# An antibody Fv against a DUF4440 protein

The target is a DUF4440 domain-containing protein from a Gemmatimonadota bacterium: MRTSILLLATLLPVGAAQALAQATDEFVARETAVWQAVKDKQLDAFTAALDTSVVGVYADGIHTRAAEVASVRQANLRSFTLTEFATRRLDPRTTLLTYRAVVAGDAGGQDFSGTYWVASLWRQIGGRWRTVFHTEIKAP

The starting heavy and light variable domains are: VH: EVQLVESGGGLVQPGGSLRLSCAASGFTFDYNVMHWVRQAPGKGLEWVAVISSDDSDTAYADSVKGRFTISADTSKNTAYLQMNSLRAEDTAVYYCARDNTYSYSSLGYWGQGTLVTVSS VL: DIQMTQSPSSLSASVGDRVTITCRASQDVPILLAWYQQKPGKAPKLLIYSASKLQSGVPSRFSGSGSGTDFTLTISSLQPEDFATYYCQQGLDSPRTFGQGTKVEIK

Folding the sequences together gives this model.
Amino acid sequence: MRTSILLLATLLPVGAAQALAQATDEFVARETAVWQAVKDKQLDAFTAALDTSVVGVYADGIHTRAAEVASVRQANLRSFTLTEFATRRLDPRTTLLTYRAVVAGDAGGQDFSGTYWVASLWRQIGGRWRTVFHTEIKAP
Amino acid sequence: EVQLVESGGGLVQPGGSLRLSCAASGFTFDYNVMHWVRQAPGKGLEWVAVISSDDSDTAYADSVKGRFTISADTSKNTAYLQMNSLRAEDTAVYYCARDNTYSYSSLGYWGQGTLVTVSS
Amino acid sequence: DIQMTQSPSSLSASVGDRVTITCRASQDVPILLAWYQQKPGKAPKLLIYSASKLQSGVPSRFSGSGSGTDFTLTISSLQPEDFATYYCQQGLDSPRTFGQGTKVEIK
């Protein structure tokens, strides 16, 4: 009984230490919270992550902030898994995030389930981080 | 080595003005985000203002909006806090700080502070 | 504004003790949480960023954990130089807000 807690603390595999370091990336956390807000239909939380100047680029065109919000309002995101994150500091207030997303969902009767390659650009504006650019490319 | 040195604090009467300076060295001011944080005697920390020096993007705590102005002079590697219409509750040590190198949500570098005392 | 509440407000402990300080955010702040140490007459010093990452030059006896709304700073074996006030700070939103502080006194 007495050794179980100590053994857990001392028995982490080598890969677990690497995964723990990656799991604590601030922009991975911010991006994941945006996807979770979409899944939970938390439209105010989603909208708060977007800068007023945000643009999104999708197969159907270029979306402004209002179009992004309208699209999310119609979306039924059932599940998402985000992997293969890379962050790239462009300057102290600008970070590019790229990753792979496996999603299940539909919007307005249209299934958007699949695998996507995603980029988001985060910028610190007024002392807070907001998305200023987002794009998704559906994998074959 | 990143260093931040505040100056310009002192004793001032209510309604008066002071300008604080934060001289920075060990990094270029461009693209960096500078903050002012204050601490009243015996009290905790209160964020005051922020500036992005490359495009003069600013924000303020509600307690100082309209009275304080943050600015930067990138040619001098210096940030400023112009404090007008000072009140007794503005009495504090004022720190300048910069965002951390590896965390853009935390304050990694701090000056030693400058005391502002507002009393009649 | 996101309110940050620390517990306890103060504590006394002996050299070698394990010390735990908690911080609760009024809303979810994922891992966007920092811890600072401040000694009397000195500027705050960053200890922990991103909830759990140790700032360079900070002794390994300091650790942070938590996500969302509940966070913990742990000092695994308290040393005489750890007498200080500790602050948490959320970095999700502007204004950045701090906890009220926890004063640690060494017996």

The site spans a helix carrying Glu26 and Arg30, a strand and loop from Arg89 to Arg93, and a turn with its flanking strands from Gln124 to Arg130. Antibody residues are marked heavy or light and numbered sequentially along each chain; unmarked residues are the target's.

Every structure and outcome here is computed, and none is measured. Each trial is compared with the baseline, the best design so far.

## Heavy CDR3 and the light-chain loops

Trial 1 combines heavy Thr101→Trp, heavy Tyr104→Asp, heavy Ser105→Arg and light Leu32→Asp. Predicted binding is far weaker, with no reliable pose. In the baseline, heavy Tyr104 lies against Phe27, Arg89, Pro92 and Trp129, while heavy Ser105 and light Leu32 meet Glu26. Losing the ring and adding acids near Glu26 could both hurt, but the substitutions cannot be judged separately.

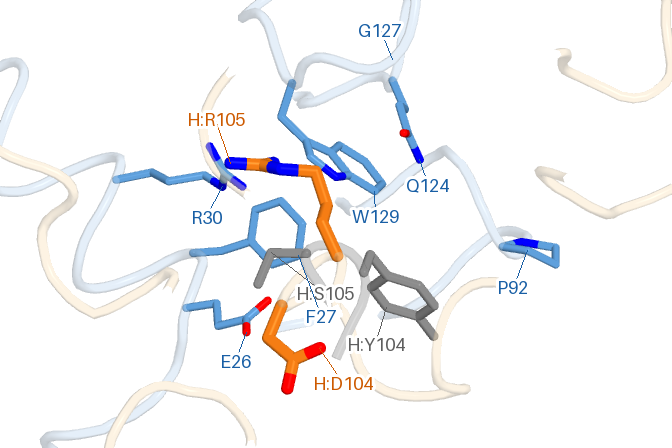
Heavy Tyr104→Asp and Ser105→Arg overlaid on the baseline pose near Glu26, Phe27 and Trp129, with old side chains gray, new ones orange and target residues blue. The close-ups each come from a single predicted structure, whose polar contacts are dashed; only those that persist from model to model count as bonds in the text.

Trial 2, light Leu92→Arg, makes predicted binding much weaker. The leucine only grazes Arg30, and the variant has no dependable pose. Repulsion between the arginines is a plausible cause.

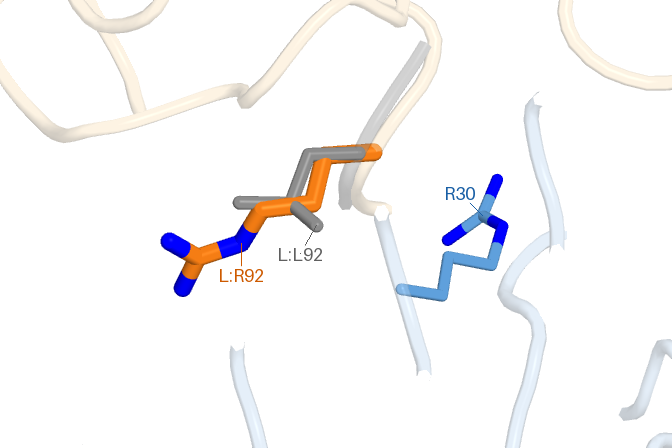
Light Leu92→Arg overlaid on the baseline pose beside Arg30.

Trial 3 tests light Pro30→Leu, and predicted binding is stronger. Proline hardly reaches Ala29 and Ala33, whereas leucine rests against both and against Arg30. The small alanines probably leave a nonpolar surface that the longer side chain can cover. Light Leu30 joins the baseline.

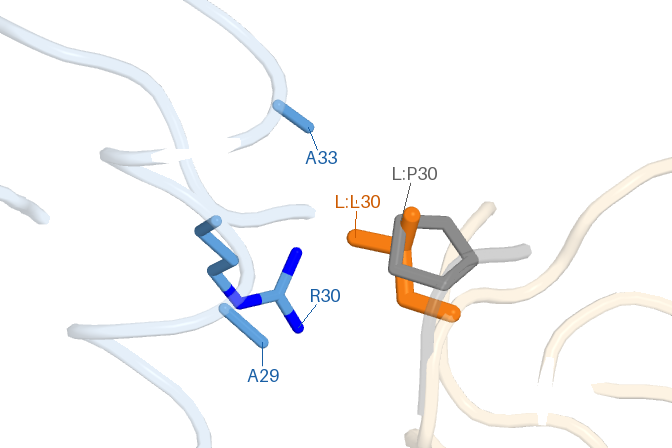
Light Pro30→Leu with Ala29, Arg30 and Ala33.

Trial 4 makes heavy Val50→Tyr, Asp99→Ser, Ser103→Asp and Tyr104→Leu together. Predicted binding weakens sharply, and the pose is uncertain. The original residues contact Gly127, Gln124, Glu26 and the Phe27–Trp129 patch, respectively. An acid facing Glu26 and the missing ring are both suspects, though neither is isolated.

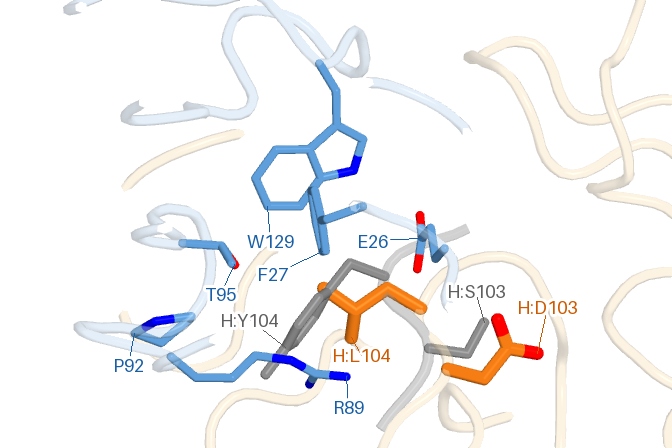
Heavy Tyr104→Leu and Ser103→Asp near Glu26, Phe27, Arg89 and Trp129.

With light Ser94→Thr in trial 5, predicted binding is weaker. Serine sits against Gly127, while threonine hydrogen-bonds to its backbone. Elsewhere, heavy Asp99 loses its bond to Gln124, suggesting that the added methyl shifts the fit.

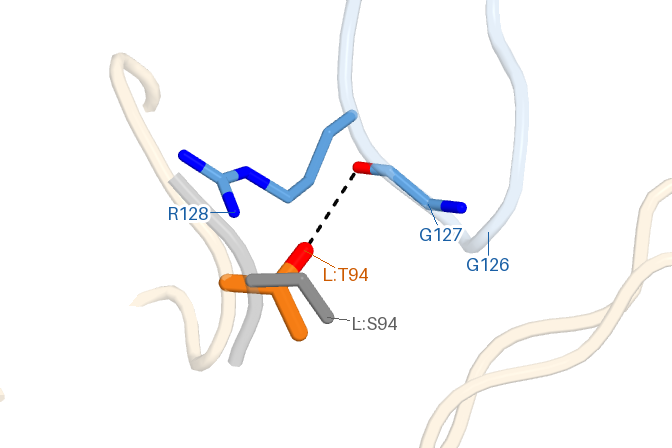
Light Ser94→Thr with Gly126, Gly127 and Arg128.

## Heavy CDR1 and the CDR3 loops

Trial 6, heavy Tyr31→Gln, gives stronger predicted binding. Tyrosine leans on Asp91 and Pro92, yet glutamine merely brushes Arg89 and Pro92. The benefit may come from resettling: although some neighbouring contacts go, heavy Val33 now meets Pro92, heavy Asp57 meets Arg93, and the light Leu92 backbone bonds to Arg30. Heavy Gln31 is carried forward.

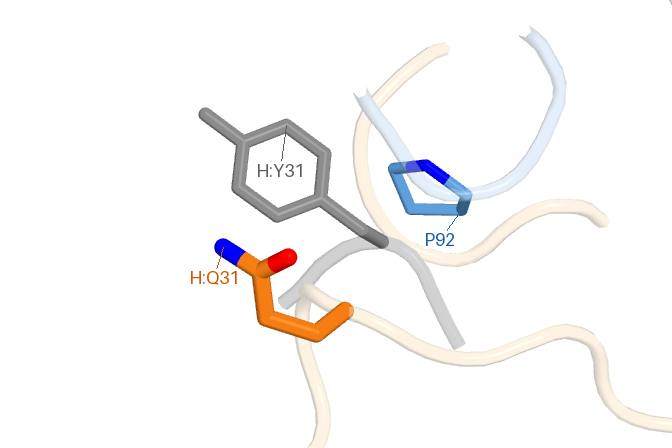
Heavy Tyr31→Gln beside Pro92, with the old binder overlaid on the new pose.

Heavy Thr101→Glu, in trial 7, leaves predicted binding about the same. Threonine has no consistent contact, and glutamate adds a hydrogen bond from its backbone to Gln22. Lost bonds at light Leu92 and Ser94 may offset this. The baseline keeps threonine.

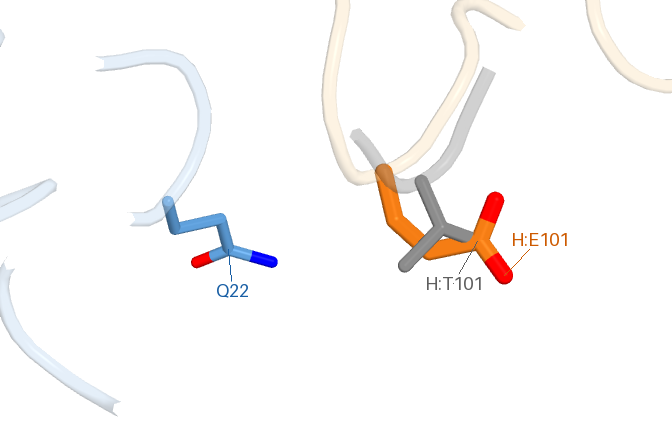
Heavy Thr101→Glu with Gln22.

Trial 8 tries light Leu92→Tyr, with essentially unchanged predicted binding. Both residues bond to Arg30 through their backbone, and leucine stays. Since a large ring is tolerated, arginine's earlier penalty probably reflects charge more than size.

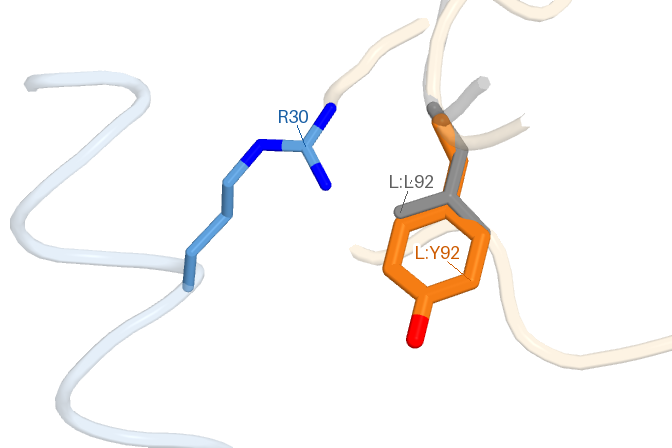
Light Leu92→Tyr with Arg30.

Trial 9 groups heavy Asn32→Thr, Asp57→Tyr, Tyr102→Asn and Tyr104→Trp. The result is far weaker predicted binding and no trustworthy pose. Heavy Asn32 and Tyr102 have only glancing contacts, but heavy Asp57 bonds to the backbone of Gly126 and Gly127, and heavy Tyr104 lies against Phe27 and Trp129. Larger rings at these last two positions may not fit, though the cause is unresolved.

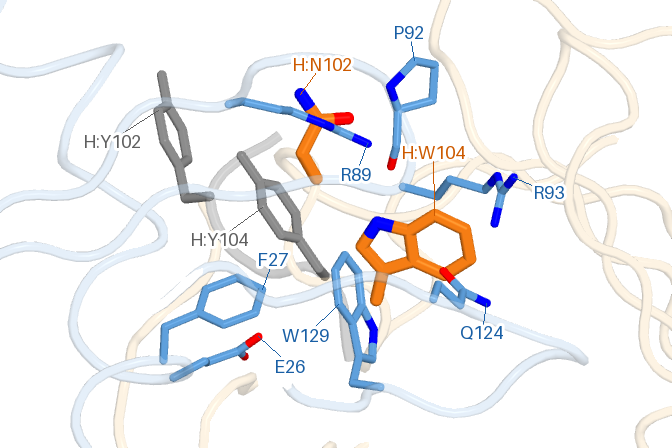
Heavy Tyr104→Trp and Tyr102→Asn overlaid on the baseline pose near Phe27, Arg89 and Trp129.

## Around Glu26 and Arg128

In trial 10, heavy Ser103→Thr greatly weakens predicted binding. Either hydroxyl bonds to Glu26, and the only contact lost is between heavy Asp57 and Arg93. The contacts do not explain so large an effect.

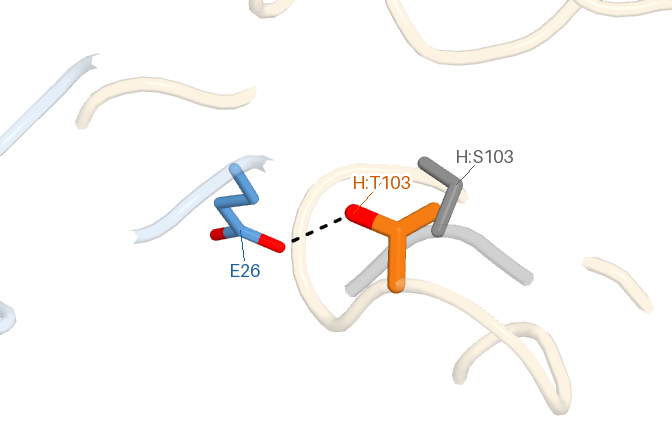
Heavy Ser103→Thr with Glu26.

Trial 11 introduces light Ser50→Lys, and predicted binding is far weaker. Serine hydrogen-bonds to Glu26. Lysine lies against that glutamate without forming a salt bridge and bonds to the Thr24 backbone instead. A short, well-placed donor seems to suit this spot better than a long cation.

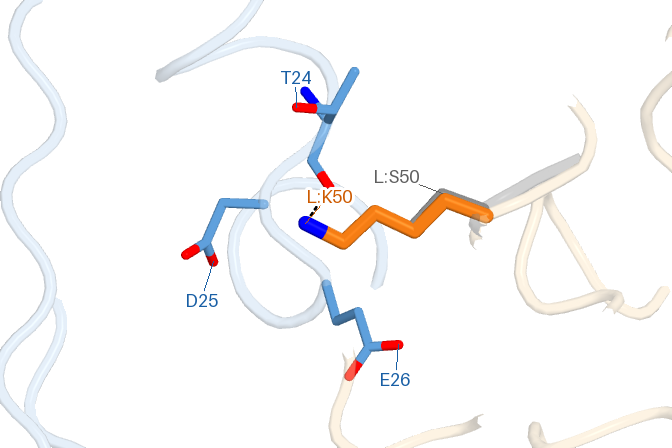
Light Ser50→Lys with Thr24, Asp25 and Glu26.

Light Asp93→Asn in trial 12 also yields much weaker predicted binding. Asparagine keeps the packing against Arg128 but loses aspartate's hydrogen bond to the Trp129 backbone. The two are similar in shape, so the negative charge likely matters between Arg128 and Arg130.

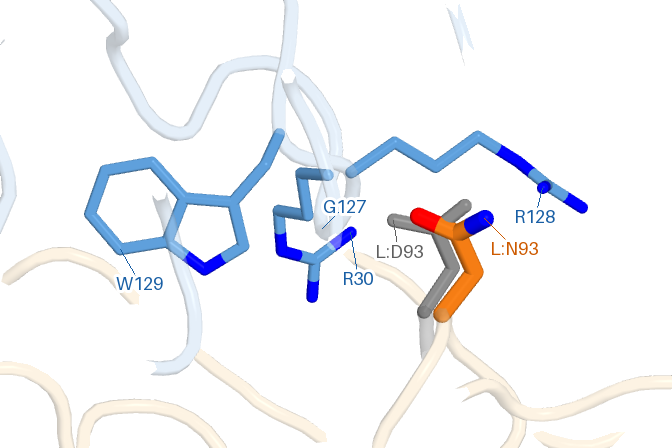
Light Asp93→Asn with Arg30, Gly127, Arg128 and Trp129.

## The Pro92 and Gly127 loops

Trial 13 combines heavy Gln31→Lys, heavy Val33→Phe, heavy Thr101→Glu and light Lys53→Arg. Predicted binding is stronger, and all four enter the baseline. Where valine met only Pro92, heavy Phe33 also reaches Arg93, Gln124 and Trp129. The heavy Lys31 backbone bonds to Arg89, which also gains a salt bridge with heavy Asp99. Light Arg53 preserves the salt bridge to Asp25, and heavy Glu101 scarcely touches the target. The ring's wider packing is an appealing explanation, but the gain belongs to the group.

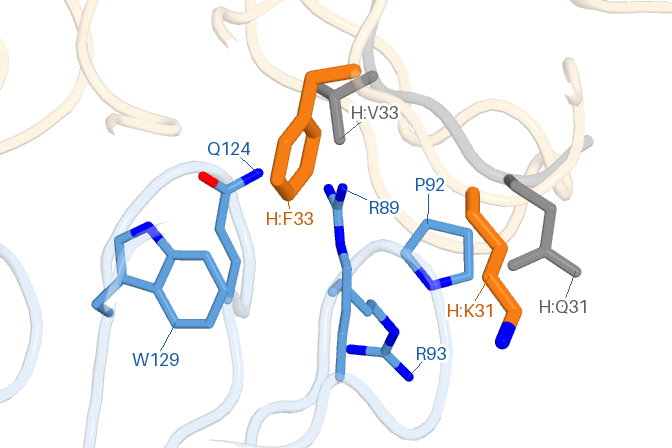
Heavy Val33→Phe and Gln31→Lys with Arg89, Pro92, Arg93, Gln124 and Trp129.

Trial 14 repeats light Ser94→Thr on this baseline, and predicted binding again weakens. Serine now bonds to the Gly127 backbone through both its own backbone and its hydroxyl. Threonine keeps the packing but trades those bonds for a backbone bond to Arg128. Both tests suggest that a branched side chain fits this turn poorly.

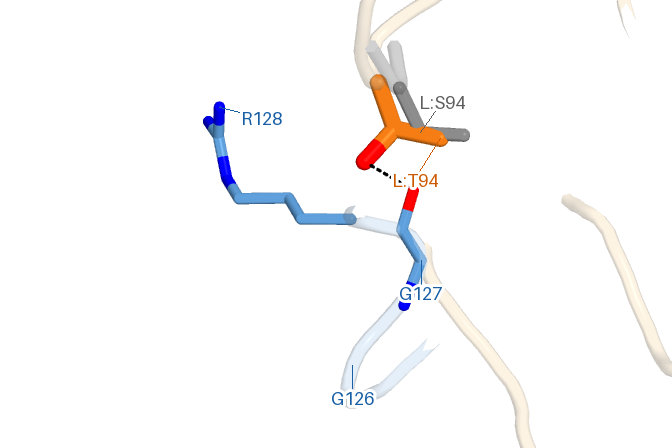
Light Ser94→Thr with Gly126, Gly127 and Arg128.

For trial 15, heavy Phe33→Tyr, predicted binding is weaker. The ring still meets Pro92, Arg93 and Gln124 but leaves Trp129, and heavy Ser56 loses its hold on Arg93. There may be no room for the added hydroxyl.

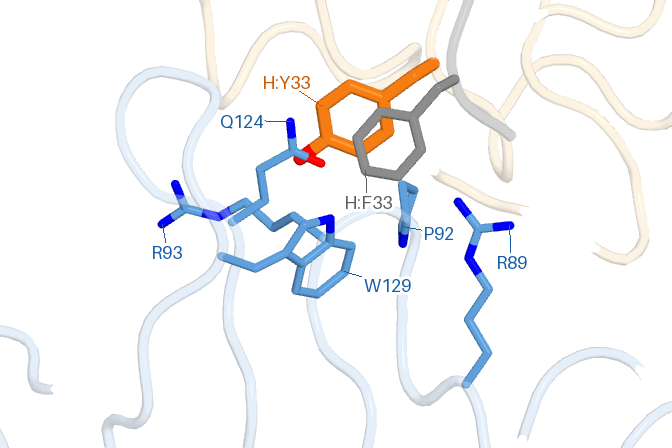
Heavy Phe33→Tyr with Arg89, Pro92, Arg93, Gln124 and Trp129.

Trial 16 makes heavy Ser53→Phe, which weakens predicted binding. Serine skims Pro92, while phenylalanine finds no lasting contact. Heavy Asp55 gains a salt bridge to Arg93, but heavy Ser56 loses that arginine and heavy Asp57 loses Gln124. The ring appears to disturb its loop while adding no packing itself.

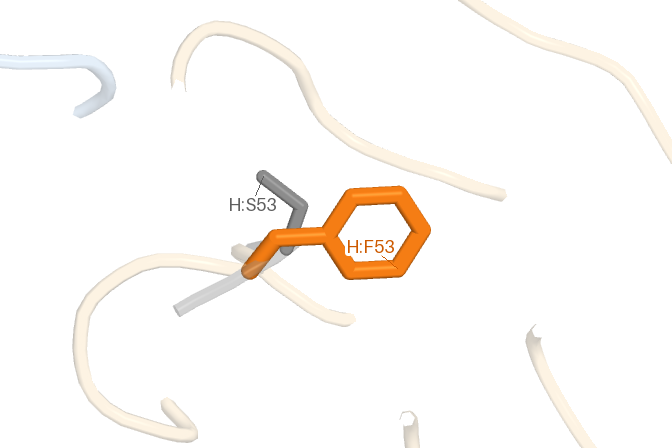
Heavy Ser53→Phe, with the old binder overlaid on the new pose and no target residue near enough to draw.

## The assembled interface

The best design comes from trial 13 and carries heavy Lys31, Phe33 and Glu101 with light Leu30 and Arg53. Its interface is modelled with confidence, and its predicted binding is far stronger than the starting design's.

Its sequence is: VH: EVQLVESGGGLVQPGGSLRLSCAASGFTFDKNFMHWVRQAPGKGLEWVAVISSDDSDTAYADSVKGRFTISADTSKNTAYLQMNSLRAEDTAVYYCARDNEYSYSSLGYWGQGTLVTVSS VL: DIQMTQSPSSLSASVGDRVTITCRASQDVLILLAWYQQKPGKAPKLLIYSASRLQSGVPSRFSGSGSGTDFTLTISSLQPEDFATYYCQQGLDSPRTFGQGTKVEIK

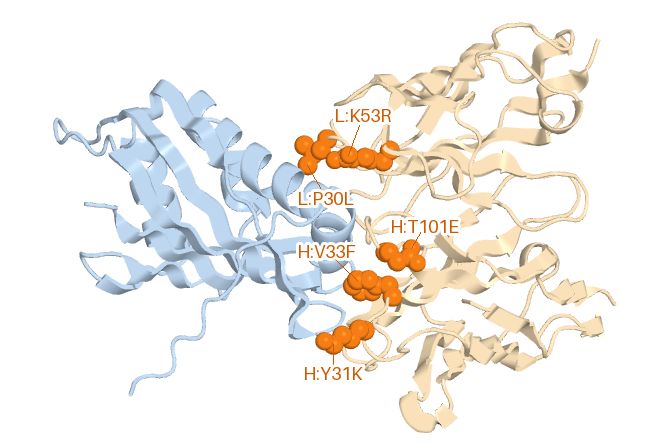
The final complex, with the target pale blue, the antibody pale orange and side chains that differ from the start as orange spheres.

## What the target wants

The predictions favor nonpolar packing on both sides of the site: leucine at light 30 over Ala29 and Ala33, and phenylalanine rather than tyrosine at heavy 33, between Pro92 and Trp129. Heavy Tyr104 against Phe27 and Trp129 also looks worth keeping, although it is only ever replaced alongside other residues.

Among polar positions, they favor serines at heavy 103 and light 50 near Glu26, serine at light 94 against Gly127, and aspartate at light 93 beside Arg128 and Arg130. The modelled interface also uses heavy Asp57 at the glycine turn, heavy Asp99 at Arg89 and light Arg53 at Asp25.

Heavy 101 and light 92 allow some variation. The predictions argue against arginine at light 92, lysine at light 50, bulky rings at heavy 31 or 53, and even the small step from serine to threonine at heavy 103 or light 94.